# Designing a minibinder for a Bacteroidota PBP domain-containing protein

This site on a PBP domain-containing protein from Bacteroidota poses a problem of mixed chemistry. One helix presents leucine and phenylalanine among charges of both signs, with polar loops nearby. A binder has to cover the greasy side chains without leaving charged groups cut off from water and partners.

Target sequence: MNFRPHRFSACRKYLSVILLLSVGIIANAQETMITVISHTKGAPSEMKMAELRSVMKGERQRWSDGTKVHIALMKTTTPAGQSACQKVYNMSGDRVKRFWLELSFAGNADPPTFCNTAAELESFVLQNPGAIGITDNFSGNDGIKITEIDGQKSF

Starting binder, 87 residues: SSEEEKAEELREMLEIALDILAESIKKSSSKENLKKGAKNFYKMLYAYSDDDTEEILEYALDKFLSFLKKNGVDITKEELAEMVKQQ

A model of the two together, with the target as the first chain:
């Protein structure tokens, strides 16, 4: 998909087609169910959406037990990543990337680990106390728990 | 392809990072803050990258170096990349 600057003379035909396709794509991404998983040490077994949003924006550096928060996200080009951007960040993938770059510039939080696959994300969470991640594919692991959000295992 | 999508995305992030650096110049940020910010940007780009995007990371490092030196910040490649581990 070439996102060449869309200002442009002969591109009026393509703009109409892109608009129709964009509407369909957005609707499909919002239907991707996501699950918050966390290492058994650090993150609680449940939290409210407002708390999840605060954590995932890097506003919380440590869990109540003192364990450092480690954020894992699916890359914003994946369905799970797009769903997390929309449902948790309330931002486009581009806005989430800019958000983290701005926060990183200030040095106020460590960047998330971005994963290409659910297996990579699960492995990161398993290996890192304090890790919390958002995935679309989790079938269970003894070192990992689901953190329920507003009483839901998936959303 | 997936490799080209990852490459394009990382290039877009580099452009955003350079925009933020340019904005901080306009806001009279100190040279120390520019240096710290660029190091943090490289750490972020590195966290988003993988083996398929190594060439873009090298390009990003060169762009940050060039930007910083043009704005009077003297720094080596090794210092700019010091906060990331080799995997």
């Amino acid at each position: 998909m070439n996102f060449r600057p869309h200002r442009f003379s002969a591109c009026r035909k393509y703009l109409s087609v892109i608009l129709l396709l964009s509407v369909g794509i957005i609707a499909n991404a919002q239907e991707t169910m996501i699950t918050v998983i966390s290492h058994t040490k650090g993150a609680p077994s449940e939290m409210k959406m407002a708390e999840l949003r605060s954590v995932m924006k890097g506003e919380r550096q440590r869990w109540s037990d003192g364990t450092k928060v480690h954020i894992a996200l699916m890359k914003t080009t994946t369905p799970a990543g797009q769903s997390a951007c929309q449902k948790v960040y309330n931002m486009s993938g581009d806005r989430v990337k800019r958000f983290w770059l701005e926060l990183s510039f200030a040095g106020n939080a460590d960047p998330p680990t971005f994963c290409n696959t659910a297996a990579e994300l699960e492995s990161f969470v398993l290996q890192n106390p304090g890790a919390i991640g958002i995935t679309d594919n989790f079938s269970g692991n003894d070192g990992i728990k689901i953190t329920e959000i507003d009483g839901q295992k998936s959303f | 392809s997936s490799e080209e999508e990852k490459a394009e995305e990382l290039r877009e992030m580099l452009e955003i990072a350079l925009d933020i650096l340019a904005e901080s110049i306009k806001k009279s940020s100190s040279k120390e803050n520019l240096k710290k910010g660029a190091k943090n940007f490289y750490k972020m780009l590195y966290a988003y990258s993988d083996d398929d995007t190594e060439e873009i990371l090298e390009y990003a490092l060169d762009k940050f170096l060039s930007f910083l030196k043009k704005n009077g910040v003297d720094i080596t490649k090794e210092e700019l990349a010091e906060m990331v581990k080799q995997q």

All structures and outcomes here are computed, and none has been measured. Each mutant is built on and compared with the best design so far, called the reference. Residues mentioned with numbers of 75 or above belong to the target, and the rest to the binder.

## 1. K6Y and N33H

With K6Y and N33H, the mutant ranks worse than the starting design. Tyr6 in helix 1 hydrogen-bonds to the target's Lys75, where lysine only grazed Asn116, and His33 in helix 2 rests more firmly against Phe105. However, the binder's Asp50 loses its hydrogen bond to Asn116, which may offset these gains.

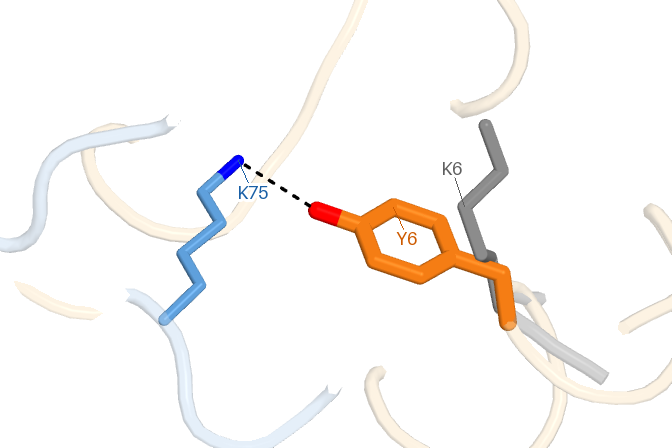
K6Y near Lys75, with the old binder overlaid on the new pose, the old side chain gray, the new one orange and target residues blue. Dashes in these pictures mark polar contacts in a single prediction; the text goes by what most predictions agree on, which may be fewer bonds.

## 2. E9D and N40G

E9D with N40G is predicted to bind more tightly and becomes the reference. The shorter Asp9 keeps the salt bridge to the target's Lys97, trading a hydrogen bond to Thr76 for contact with Thr77. In helix 2, Gly40 gives up asparagine's hydrogen bond to the Ser104 backbone. Both bonds appear dispensable, though the contacts don't explain the improvement.

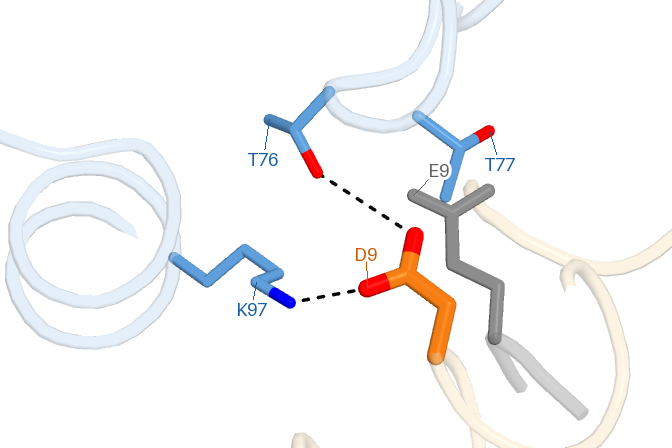
E9D beside the target's Thr76, Thr77 and Lys97.

## 3. M13D and S49Q

M13D plus S49Q ranks about the same, so the reference stays. Met13 lay against the target's Lys97 and Leu101. Aspartate forms a salt bridge with Lys97, but loses Leu101 and sits near the like-charged Asp94. The binder repositions, and its Ile16 and Phe41 also leave Leu101, so gains and losses may cancel. Loop residue 49 merely trades a faint contact with Lys75 for one with Asn116.

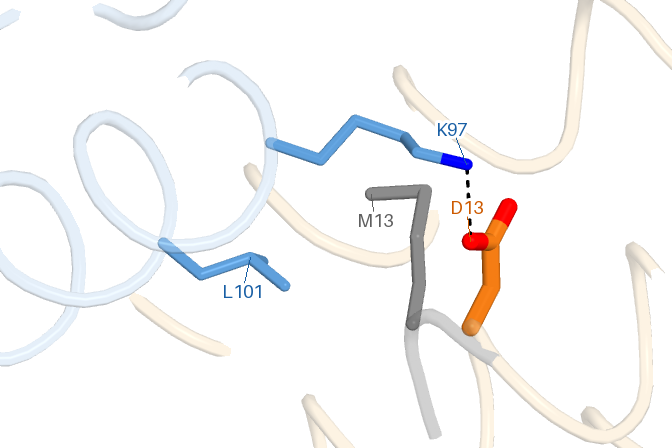
M13D with the target's Lys97 and Leu101.

## 4. M13R and Y48F

The M13R and Y48F mutant ranks far worse. It yields no reliable complex, so any explanation rests on the old contacts. Tyr48 lies against the target's Lys75 and Phe114 and hydrogen-bonds to Thr76, and phenylalanine lacks its hydroxyl. Arg13 would meanwhile bring positive charge toward Lys97. Either could be responsible.

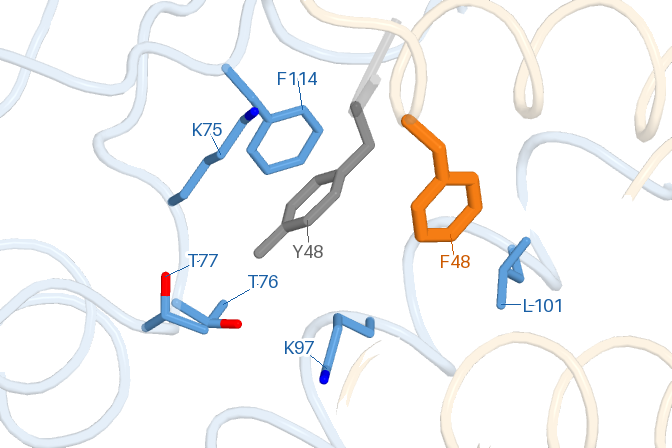
Y48F overlaid on the earlier design's pose, with Lys75, Thr76, Thr77, Lys97, Leu101 and Phe114 of the target.

## 5. G37I and A38L

G37I and A38L together are predicted to bind much more weakly. Ile37 presses against the target's Phe105, which glycine only brushed, while position 38 has no lasting target contact before or after. The binder moves, separating Ser24 from Phe105, Phe41 from Leu101 and Met13 from Lys97. Extra bulk on helix 2 probably disturbs the fit.

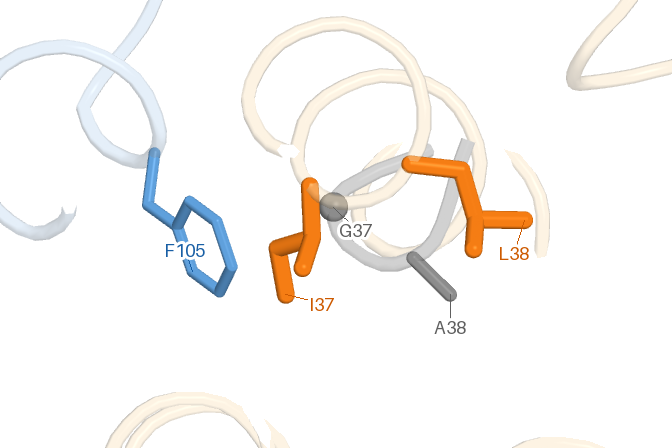
G37I and A38L near the target's Phe105, with the old binder overlaid on the new pose.

## 6. G40D and F41L

Combining G40D with F41L ranks far worse. Asp40 adds a hydrogen bond to the target's Ser104 and contact with Pro111, but approaches the negative Asp110. Leu41 keeps Leu101 but loses the Phe105 contact that the larger ring made. Salt bridges from Asp9 to Lys97 and from Lys43 to Asp110 also disappear. Repulsion and thinner hydrophobic packing are both plausible costs.

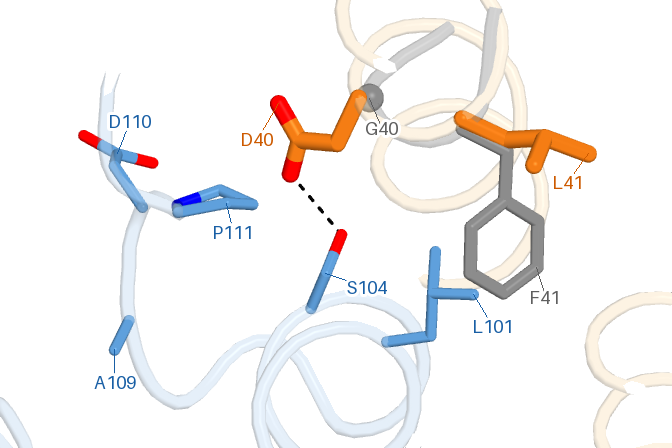
G40D and F41L with Leu101, Ser104, Ala109, Asp110 and Pro111 of the target, the old binder overlaid on the new pose.

## 7. L21Q and A38Y

For L21Q with A38Y, the ranking is far worse, and no dependable binding arrangement emerges. Leu21 only skimmed the target's Phe105, and Ala38 made no consistent contact. A polar glutamine or bulky tyrosine may therefore upset the packing between the binder's own helices.

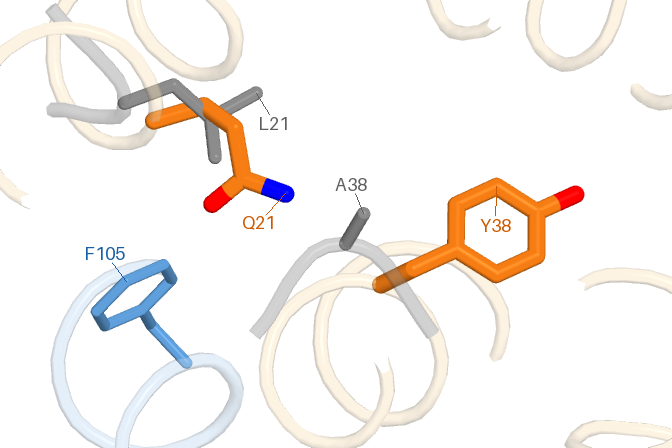
L21Q and A38Y overlaid on the earlier design's pose, near the target's Phe105.

## 8. K6E and M13I

Predicted binding is much weaker with K6E and M13I. Glu6 remains peripheral, near the target's Lys75 and Asn116. Ile13 retains both of methionine's partners, Lys97 and Leu101, yet the binder's Phe41 loses Leu101 and Phe105. The rigid, branched isoleucine may seat the helices differently, although the charge reversal could also contribute.

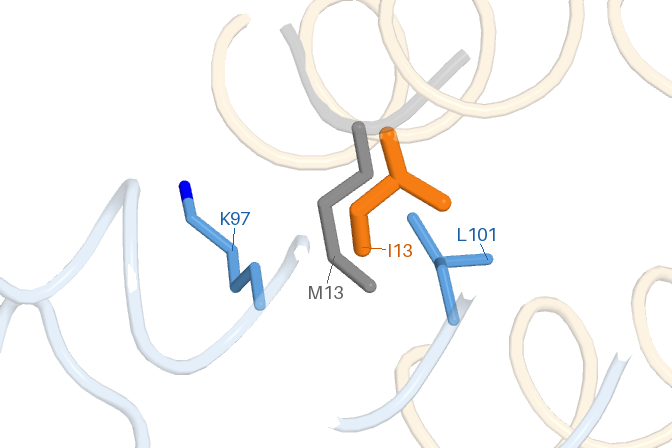
M13I against the target's Lys97 and Leu101.

## 9. L21I and A47I

L21I and A47I leave the ranking essentially unchanged, and neither is kept. Ile21 skims the target's Phe105 as leucine did. Ile47 exchanges alanine's snug contact with Pro111 for light ones along Pro111, Pro112 and Thr113. These hydrophobic replacements seem tolerated without offering a better fit.

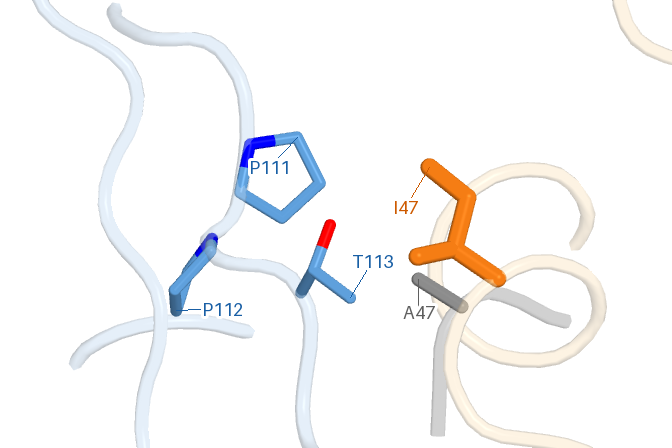
A47I alongside the target's Pro111, Pro112 and Thr113.

## 10. I20V and G40D

The pairing of I20V and G40D ranks better, giving a new reference. The smaller Val20 in helix 1 keeps the target's Leu101, Glu102 and Phe105 and adds Arg98. Asp40 again hydrogen-bonds to Ser104 and meets Pro111, despite nearby Asp110. As the binder resettles, Asn33 bonds to the Ala106 backbone, while Asp9 and Glu12 lose salt bridges to Lys97.

Asp40 also appeared in mutant 6, so its effect seems to depend on its companion. Valine may allow a closer fit, or Leu41 may have caused the earlier loss.

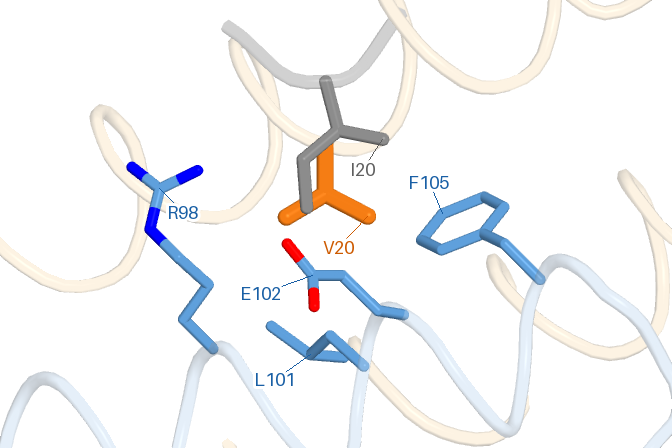
I20V among the target's Arg98, Leu101, Glu102 and Phe105.

## 11. L34I and Y48I

L34I together with Y48I is predicted to bind far more weakly. Ile48 retains only the target's Lys75, losing Phe114 and the hydrogen bonds to Thr76. Ile34 also loosens leucine's hold on Phe105. Alongside mutant 4, this suggests that both the ring and hydroxyl of Tyr48 matter, though neither mutant changes it alone.

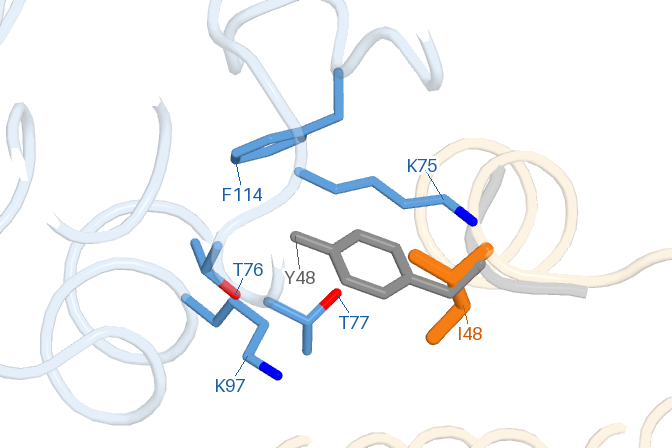
Y48I with the target's Lys75, Thr76, Thr77, Lys97 and Phe114.

## 12. A17G and F41L

A17G with F41L ranks worse. Gly17, like alanine, makes only glancing contact. Leu41 meets the target's Leu101 more fully than phenylalanine does in this reference, but Phe64 in the binder's helix 3 loses Phe105. Glycine tends to destabilize helices, and shrinking both residues may loosen the binder's core.

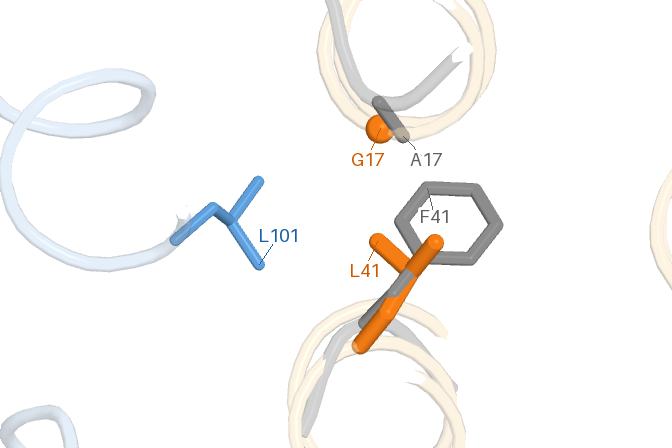
A17G and F41L near the target's Leu101.

## 13. S1Q and E12T

Tighter binding is predicted for S1Q and E12T, and both carry forward. Glu12 in helix 1 sat near the target's Asp94, so neutral threonine plausibly relieves repulsion. Terminal Gln1 brushes Thr77, where serine had no regular partner, and Phe41 regains firm contact with Leu101. The two contributions cannot be separated.

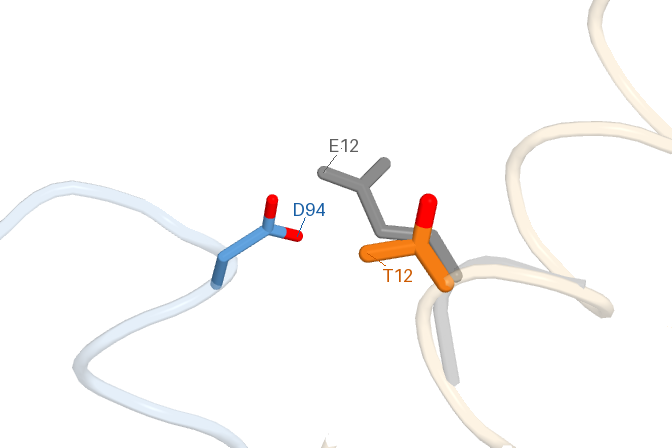
E12T next to the target's Asp94.

## 14. M13Q and D19V

The mutant carrying M13Q and D19V ranks worse. Gln13 only grazes the target's Lys97, against which methionine rested. Val19 cannot replace aspartate's salt bridge to Arg98, and neighboring Val20 loses that arginine too. Helix 1 probably suffers from a looser grip on these two long, basic side chains.

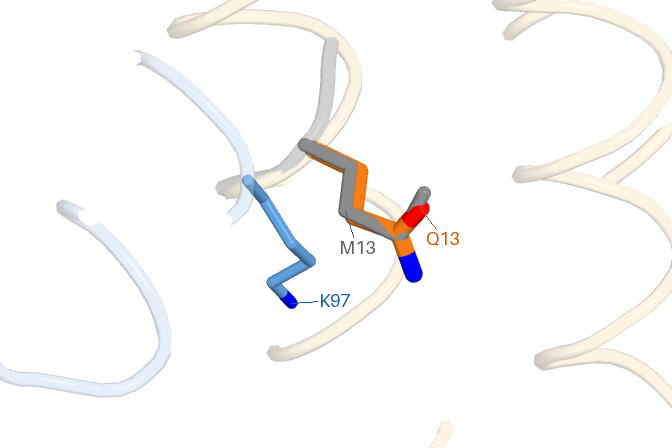
M13Q beside the target's Lys97.

## 15. L14F and D51E

With L14F and D51E, predicted binding is weaker. Neither position, in helix 1 and a loop respectively, holds onto the target before or after. The binder's Ala47 gains Phe114 while Tyr48 loses Lys97. The effect is presumably indirect, and the contacts leave it unexplained.

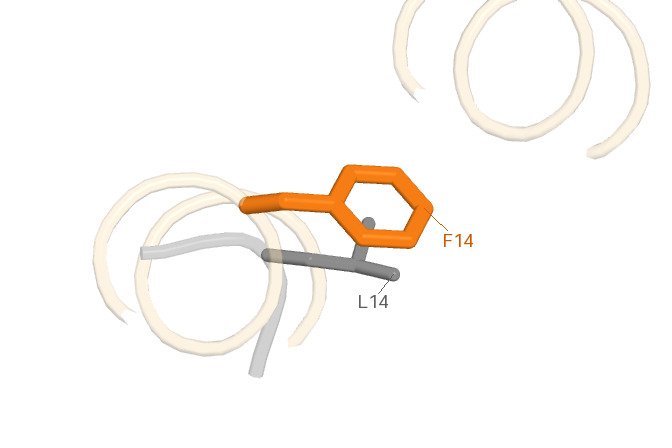
L14F, with no target residue close enough to draw.

## What this target wants

The best design is mutant 13, which carries S1Q, E9D, E12T, I20V and N40D. It ranks far better than the start, and its interface is predicted with confidence.

Final sequence: QSEEEKAEDLRTMLEIALDVLAESIKKSSSKENLKKGAKDFYKMLYAYSDDDTEEILEYALDKFLSFLKKNGVDITKEELAEMVKQQ

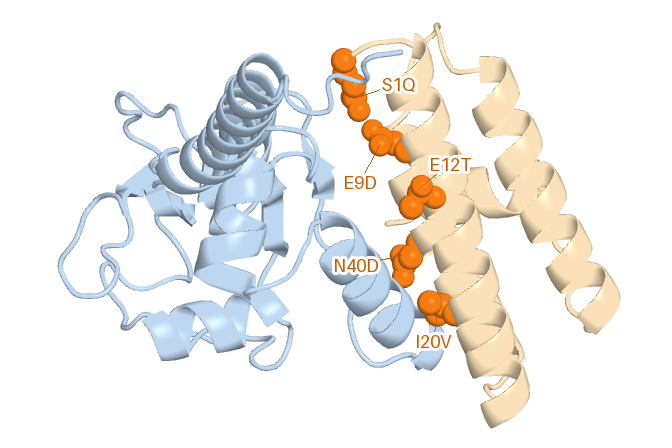
The final complex, with the target pale blue, the binder pale orange and side chains that differ from the start as orange spheres.

The predictions favor closely fitted hydrophobic cover for the target's Leu101 and Phe105, supplied by Val20, Leu21, Leu34, Phe41, Met44 and Phe64. They also favor flexible Met13 along Lys97, acidic Asp19 and Glu23 facing Arg98, and a neutral residue at 12 near Asp94.

On helix 2, the modelled interface uses Tyr48 to combine ring packing on Lys75 and Phe114 with hydrogen bonding to Thr76. Polar Asn33, Lys36 and Asp40 supply hydrogen bonds to Ala106, Ala109 and Ser104 respectively.

The predictions argue against replacing Tyr48, shrinking Phe41, adding bulk at 37 and 38, or putting arginine, isoleucine or glutamine at 13. Since replacements always came in pairs, these remain inferences. Judge a new contact by what it displaces, because several mutants gain one locally and still rank worse.